The target is a transposase IS200-like domain-containing protein from Bacillales.

Target sequence: MARRVRLWYEGAKYHVTSRGIRKSSLFFEDEDFKKYLSYIEETKDRYPFQLHSYCLMTNHTHLQLETHETPLSTIMKHLNTKYAKYFNQKYDFSGHVFDKRYGAEHLNSREYEIDVSKYIHLNPVEAGMVTAPEEYPWSSYRTYLYGESEKNPHVNPNPILAFFPDPQPQYYQQYIQSLVTDKFFWEDGKIIKLEGEWFPCGLE

Starting minibinder sequence: MENKEDKLKLLKFALEIMEELIESKRKTPLVIIIFKKDGSHHIIFANPNNAIVLKFADGSSEVYTYEELKEKIKELEK

Here is the predicted structure of the unmutated complex.
Amino acid sequence: MARRVRLWYEGAKYHVTSRGIRKSSLFFEDEDFKKYLSYIEETKDRYPFQLHSYCLMTNHTHLQLETHETPLSTIMKHLNTKYAKYFNQKYDFSGHVFDKRYGAEHLNSREYEIDVSKYIHLNPVEAGMVTAPEEYPWSSYRTYLYGESEKNPHVNPNPILAFFPDPQPQYYQQYIQSLVTDKFFWEDGKIIKLEGEWFPCGLE
Amino acid sequence: MENKEDKLKLLKFALEIMEELIESKRKTPLVIIIFKKDGSHHIIFANPNNAIVLKFADGSSEVYTYEELKEKIKELEK
């Protein structure tokens, strides 16, 4: 069988998922989460990339990232190998820590980037771990809300926040709280609904 | 960036979004994203606290109450 061709180019953006083997926990203690974040920084120092958002769940991770000169595969191999070695040494475990190679979804539109950031930041709420996304410490959401006052060297929220009006954190929060976000397209002076019936433009 | 006619269409659309919010009695914002062919976008927030915020594709923003938006539309139609 032909090998699956992985799409990569400089500036390509991804939603990356890594999972524990047999759905096992990747993180048992606060120190484990902090260690994974430190390896993100170490990996950036060696293979520069931009991290737009993240969420570290107990048995899996979500990363929204933009590659530069180094392919995604090299970045993720370095990161997850470093973490797996730490995890096995700390807990006296041998063998695979991660179930499979990471999952990767190419983010090929601005709308997809915005949607993925919301999905990532809401993950702890959807999993029932917290009632509000700002209560979860192991995601980038607090950096989005508090901006420069809570500097987080792991993440650059600006590519996502730039989508929203000033004050951007407030409107990003409103976007997160939205249960329905309808999408439309502007073409030739018309507003066309992208998913189903178009919305009337004041002419009933 | 937008011409007067296009801006008027966007404002009328935002008014309809706000009317939908009022009729539905939603307690959360309605958020509408309008994508353009060149990859830019407009975004409209219709808030339950009588605030309508538009961010236009050129990066500028305008904020209205429902009543202010109706008056703005009337002004532009003259």

All structures and outcomes described here are computed predictions rather than measurements, and real binding may differ.

## Design 1: positions 13, 36 and 43

The short version for F13L/K36M/I43E: much worse predicted binding. In the starting design, which serves as the first reference, binder F13 lies against target F184 and I191, K36 against target W186, and I43 against target F163 and F164. The variant cannot be placed reliably on the target. A carboxylate beside two phenyl rings would lose water without gaining a partner, which makes I43E a plausible cause, though the changes are not separated.

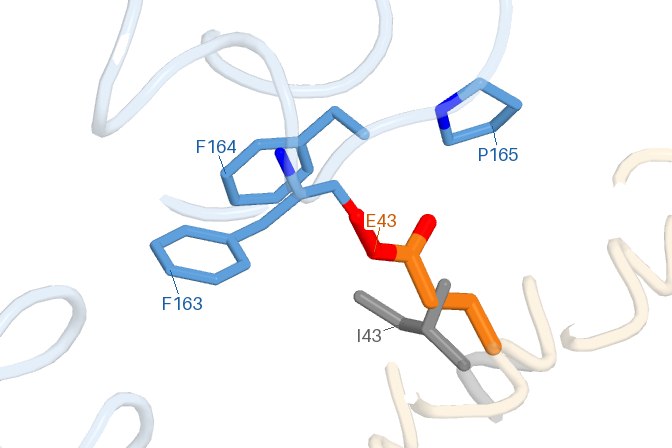
I43E beside target F163, F164 and P165, with the old side chain gray, the new one orange and target residues blue. Dashes in these pictures mark polar contacts in a single prediction; a bond that most other predictions lack is treated as absent in the text.

## Design 2: the first two strands

What happens to predicted binding with V31N/I33A/I43Y/F45Y is that it falls steeply. In the reference, binder V31 and I33 pair through their backbones with the target strand at D182 and F184, while their side chains cover target Y175, T181 and F163. Binder I43 and F45 meet the patch around target F164. No dependable complex emerges, perhaps because every change makes a nonpolar contact residue smaller or more polar.

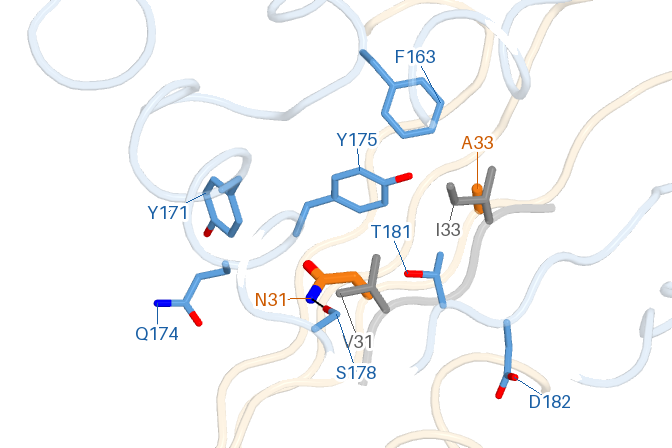
V31N and I33A near target F163, Y175, T181 and D182.

## Design 3: positions 16, 36 and 53

Bearing E16D/K36W/V53S, the binder is expected to hold the target less strongly. Binder E16 has no consistent partner in the reference, whereas K36 touches target W186 and V53 rests on target P165 and Y171. Serine offers those rings less nonpolar surface, and tryptophan may crowd W186. Both are inferences, since the variant's placement is uncertain.

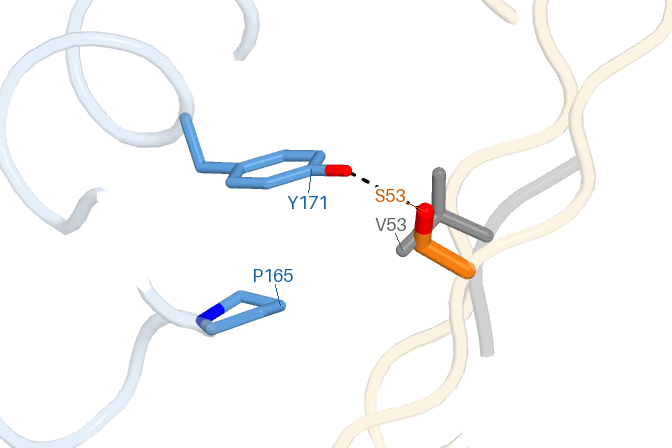
V53S next to target P165 and Y171.

## Design 4: positions 17, 35 and 45

The I17P/F35G/F45V variant is expected to bind far less tightly than the reference. It loses the ring of binder F35, which meets target E111, F163 and K183, and that of F45, which meets target F164, P165, Y171 and Q174. Proline also tends to break helices, and glycine to loosen strands. With no reliable complex, damage to the fold cannot be told apart from lost contact.

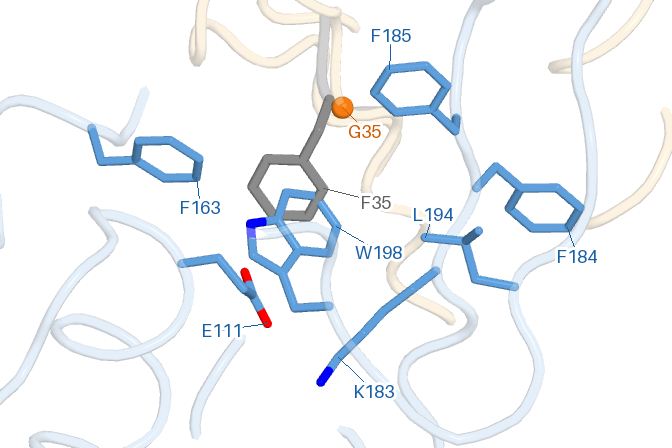
F35G among target E111, F163, K183 and F185.

## Design 5: the first helix

L10E/F13Q/E16K is predicted to impair binding severely. In the reference, binder L10 covers target W186, and F13 covers target F184 and I191. Glutamate and glutamine bring water-seeking groups to this oily face of the helix. That mismatch is a reasonable explanation, although the new contacts cannot be modelled with confidence.

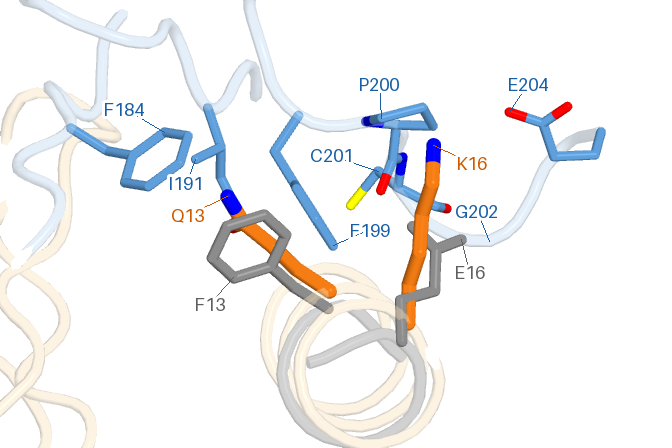
F13Q and E16K, laid onto the reference pose, near target F184, I191 and E204.

## Design 6: four conservative changes

For K12R/I34V/I43L/N47D, the predicted call is worse binding. Binder K12 and N47 make little or no contact in the reference, but I34 lies against target F184 and W186, and I43 against target F163 and F164. Valine is shorter than isoleucine and leucine branches differently, so shape may matter at these rings. The variant's uncertain placement leaves the cause open.

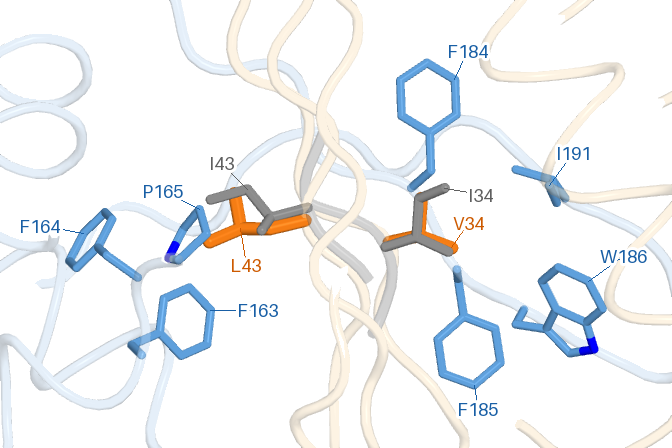
I34V and I43L with target F163, F164, F184 and W186.

## Design 7: the first and third strands

The short version for V31R/I34M/K36I/K55H: binding is predicted to be far weaker. Arginine puts a long, charged chain where binder V31 fits against target Y175, S178 and T181. Histidine may not reach the backbone of target A162 and F164, to which binder K55 hydrogen-bonds. The other changes both alter neighbours of target W186, and no trustworthy complex is available to distinguish these effects.

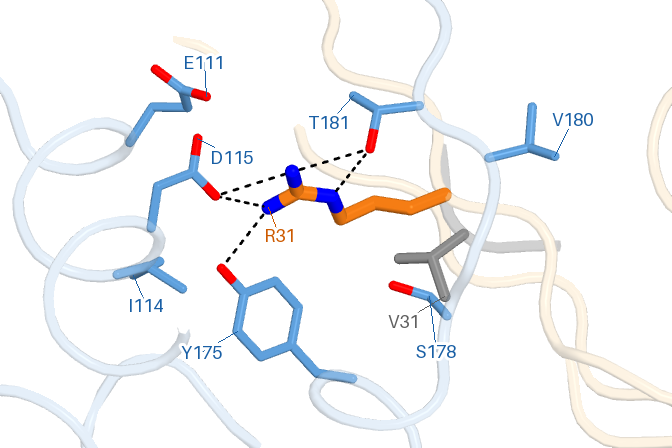
V31R near target Y175, S178, V180 and T181.

## Design 8: position 41

With H41L, predicted binding goes up. Binder H41, on the second strand, touches target F163 and hydrogen-bonds to its backbone. Leucine gives up the bond and keeps the contact, suggesting that nonpolar surface is worth more here than a hydrogen bond that water could also supply.

The first strand adjusts too: binder V31 trades its backbone bond with target D182 for one to target S178, and I32 shifts from target D182 to V180. H41L is carried forward as the new reference.

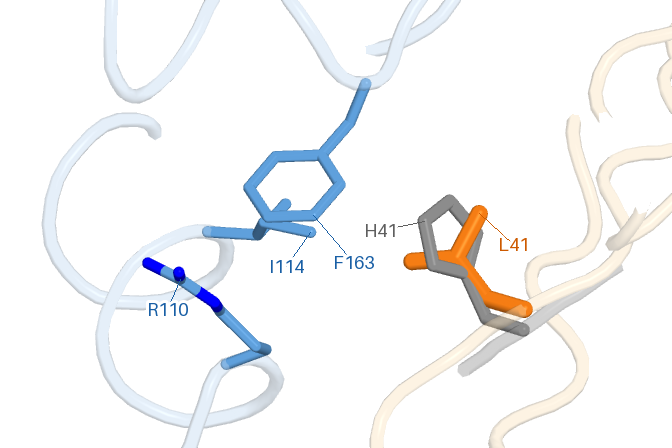
H41L beside target R110, I114 and F163.

## Design 9: positions 6, 9 and 13

Bearing D6S/K9I/F13L, the binder is predicted to bind much less strongly. Binder S6 and I9 still touch target W186, but isoleucine cannot make the hydrogen bond that K9 gives to the backbone of target G189. L13 keeps target F184 and loses target I191, which I9 now reaches. Much of the packing survives, so the contacts do not readily explain so large a drop.

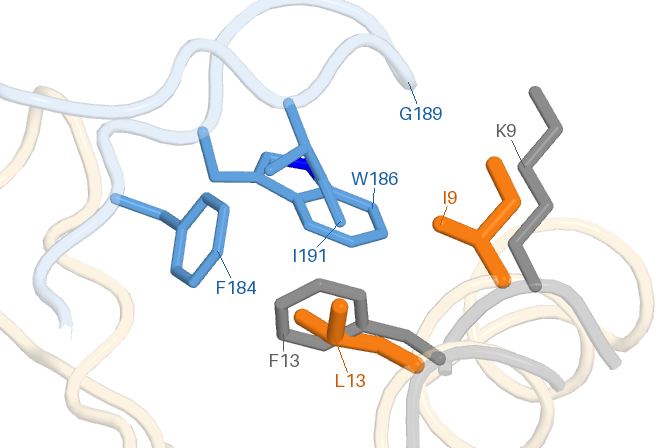
K9I and F13L with target F184, W186, G189 and I191.

## Design 10: helix, loop and strand

The K9F/F13H/R26K/L30H variant is expected to bind far less tightly than the reference. Binder R26 and L30 only graze the target loop around S178, so the helix changes are likelier suspects. Phenylalanine lacks the amine with which K9 bonds to target G189, and histidine is a more polar partner for target F184 and I191. The modelled arrangement is too uncertain to confirm this.

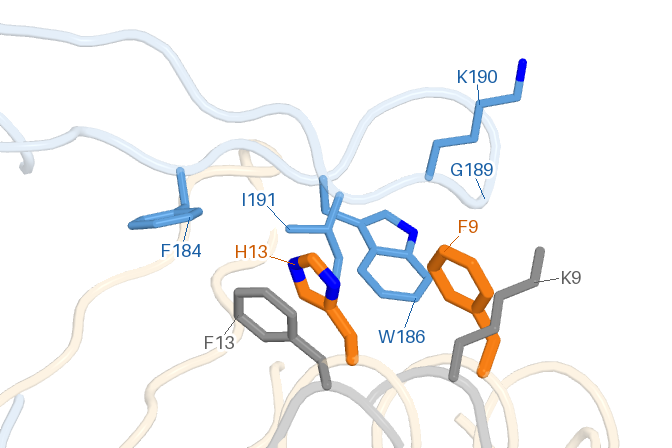
F13H and K9F, laid onto the reference pose, near target F184, W186, G189 and I191.

## Design 11: positions 33, 35 and 53

I33L/F35K/V53T is predicted to improve binding. Binder K35 keeps the phenylalanine's contacts with target E111 and F185 and its backbone bonds to target F184 and W186, and adds a salt bridge to E111. T53, similar in shape to valine, stays against target Y171 and now hydrogen-bonds to it. Binder residue 33 moves from target Y175 to E111.

The gain may come from adding polar pairings while preserving packing, though no single change can be credited. All three enter the reference.

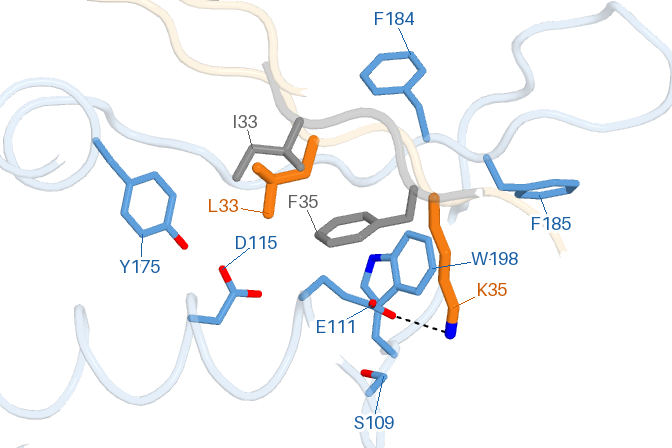
F35K and I33L near target E111, Y175, F184 and F185.

## Design 12: positions 10, 47 and 53

For L10W/N47S/T53A, the predicted call is much worse binding. Binder W10 still meets target W186, and S47, like the asparagine, only brushes target Q174. A53 remains against target Y171 but has no hydroxyl to bond with it, and binder V31 loses its backbone bond to target S178. These losses, or the bulk of tryptophan on the helix, could account for the decline.

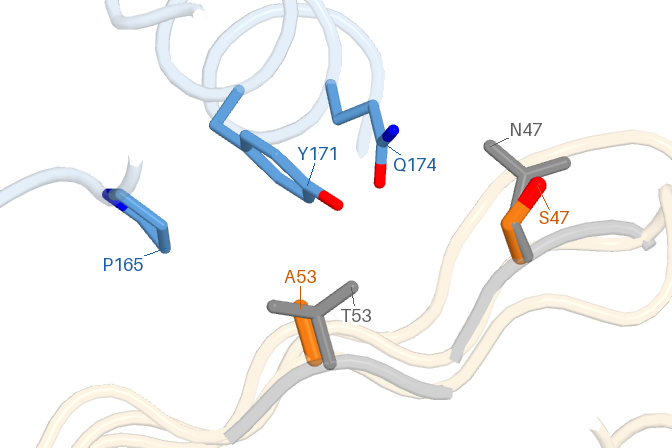
T53A and N47S with target P165, Y171 and Q174.

## Design 13: helix and loops

The short version for D6E/F13A/R26N/K37Y: a large predicted loss of binding. Binder E6 keeps contact with target W186, and positions 26 and 37 are marginal before and after. The clearest difference is at A13, which no longer reaches target F184 and scarcely meets target I191. Leaving this hydrophobic patch uncovered is a likely contributor.

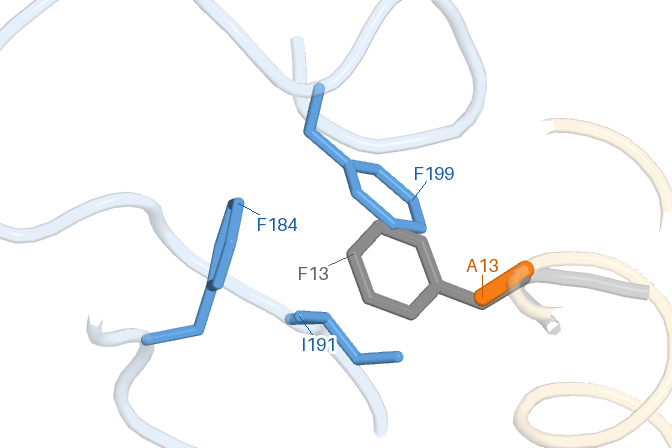
F13A facing target F184, I191 and F199.

## Design 14: position 10

What happens to modelled binding with L10I is that it goes down. Both isomers touch target W186, so that contact alone does not explain the result. Isoleucine branches closer to the backbone, which suits a helix less well and may alter its seating on the indole. Farther away, binder V31 loses its backbone bond to target S178.

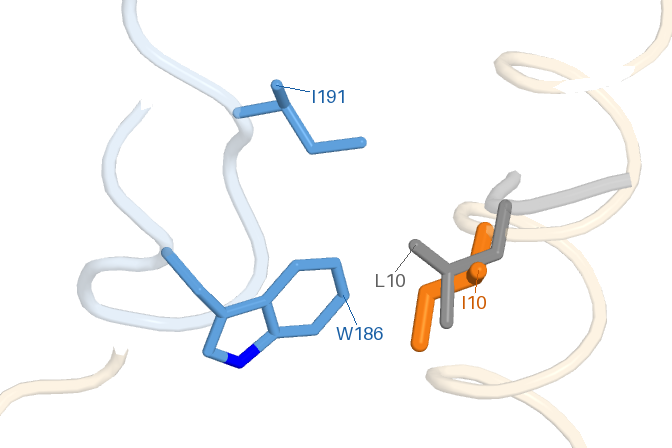
L10I beside target W186 and I191.

## Design 15: across the sheet

Bearing K35W/L41R/F45Y/T53V, the binder is expected to bind less strongly. Binder W35 spreads onto target R110, I114 and F163 but forfeits the salt bridge to target E111. R41 bonds to the backbone of target F163 in place of leucine's packing against target R110 and E111. Y45 leaves target F164 and P165, and V53 loses the bond to target Y171. The broader tryptophan contact apparently fails to repay these losses.

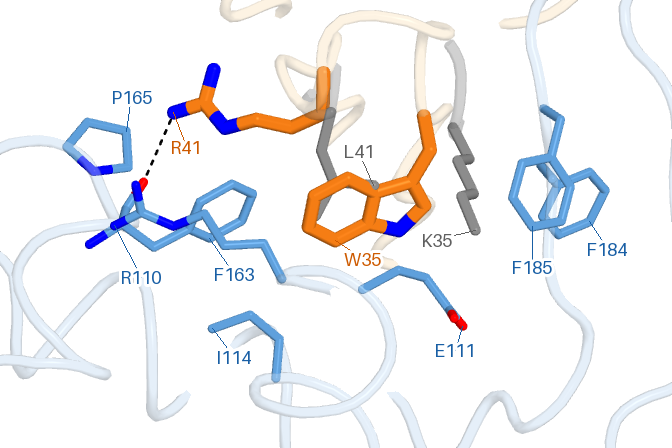
K35W and L41R among target R110, E111, I114 and F163.

## Design 16: position 31

The V31G variant is expected to bind far less tightly than the reference. Binder V31 nestles against target Q174, Y175 and S178, with a backbone bond to S178. Glycine removes the side chain and frees the backbone, and the binder no longer finds a well-defined place on the target. This single change suggests that valine both fills the site and steadies the pairing strand.

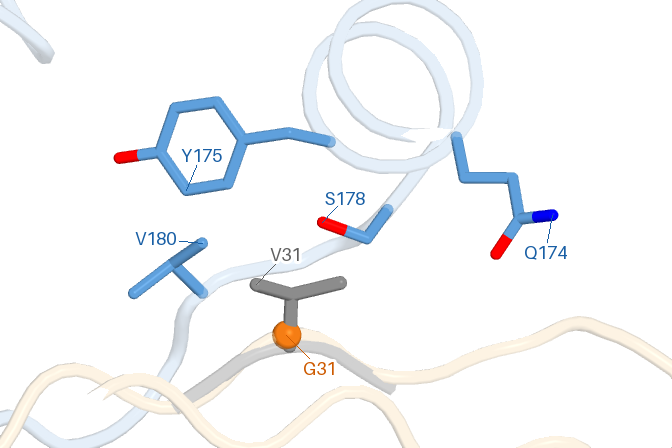
V31G near target Q174, Y175, S178 and V180.

## Design 17: positions 26, 31 and 43

R26Q/V31T/I43V is predicted to impair binding greatly. Binder position 26 stays peripheral. T31 retains target Y175 and hydrogen-bonds to target S178, but no longer nestles against Q174 or S178. V43 only skims target F163, which isoleucine covers. Reduced nonpolar contact at these two sites may outweigh a new backbone bond between binder P29 and target L179.

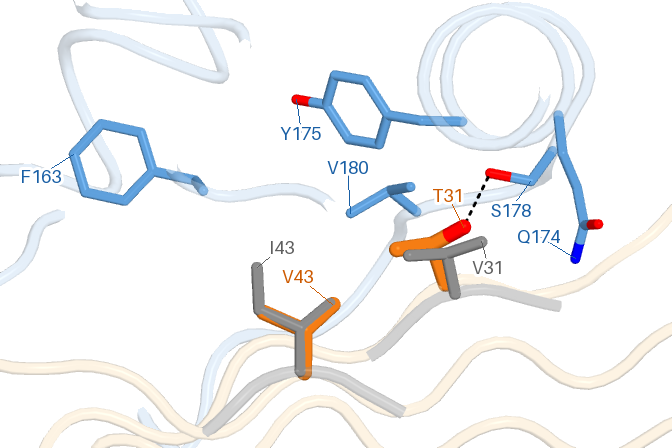
V31T and I43V with target F163, Q174, Y175 and S178.

## Design 18: helix and sheet

For F13L/I32A/L33I/H42Y, the predicted call is better binding. Restored to isoleucine, binder residue 33 leaves target E111 for T181 and W198 and forms backbone bonds with target D182 and F184. Binder V31 also pairs with D182 again. Y42 reaches target W186, where histidine had no steady partner. Although smaller, L13 still covers target F184 and I191, and A32 still meets F184.

Fuller strand pairing and the added aromatic contact plausibly outweigh the loss of binder K9's bond to target G189 and the approach of binder E20 to the like-charged target D182. All four changes are kept. F13L also appears in designs 1 and 9, a reminder that a group's outcome is no verdict on each member.

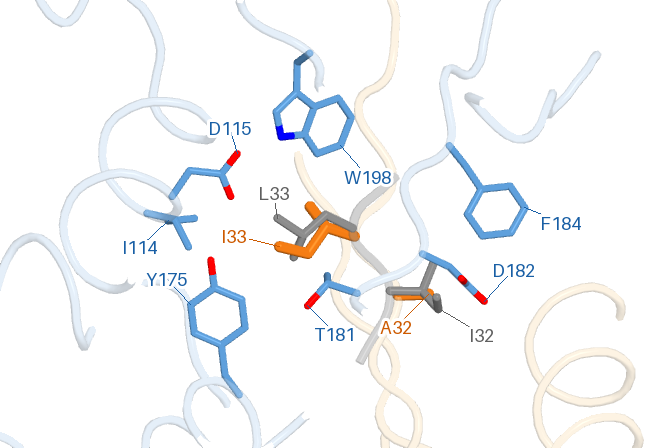
L33I and I32A near target T181, D182, F184 and W198.

## What the target asks of a binder

Design 18 is the best overall and is predicted to bind far better than the start, from which it differs by F13L/I32A/F35K/H41L/H42Y/V53T.

Final sequence: MENKEDKLKLLKLALEIMEELIESKRKTPLVAIIKKKDGSLYIIFANPNNAITLKFADGSSEVYTYEELKEKIKELEK

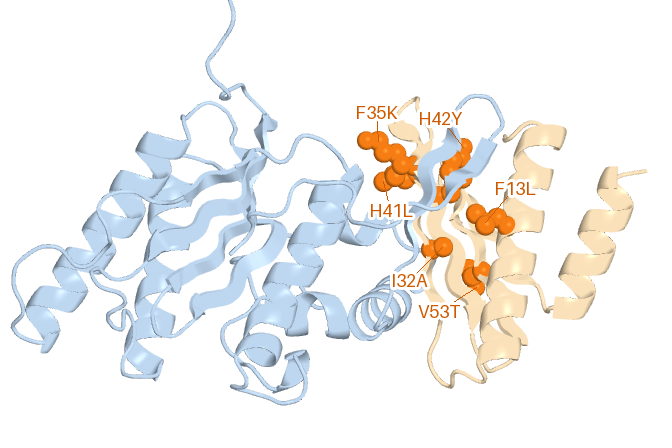
The final complex, with the target pale blue, the binder pale orange and side chains that differ from the start as orange spheres.

The predictions favor a binder strand, residues 31 to 37, that pairs with the target backbone from D182 to W186 and carries nonpolar, beta-branched side chains at 31, 33 and 34. On one side, target F184, W186 and I191 are best covered by leucine at binder position 10 and leucine or phenylalanine at 13, with Y42 alongside. On the other, binder L41, I43 and F45 supply hydrophobic surface for target F163 to P165. Polar groups are favored where they keep the packing and find a partner: binder K35 with target E111, T53 with target Y171, and K55 with the target backbone at A162 and F164.

Single changes argue against glycine at binder position 31 and isoleucine at 10. Grouped changes argue, less directly, against polar or charged residues at 10, 13, 31 and 43, against trimming 13 to alanine or 43 to valine, and against proline in the helix or glycine in the pairing strand.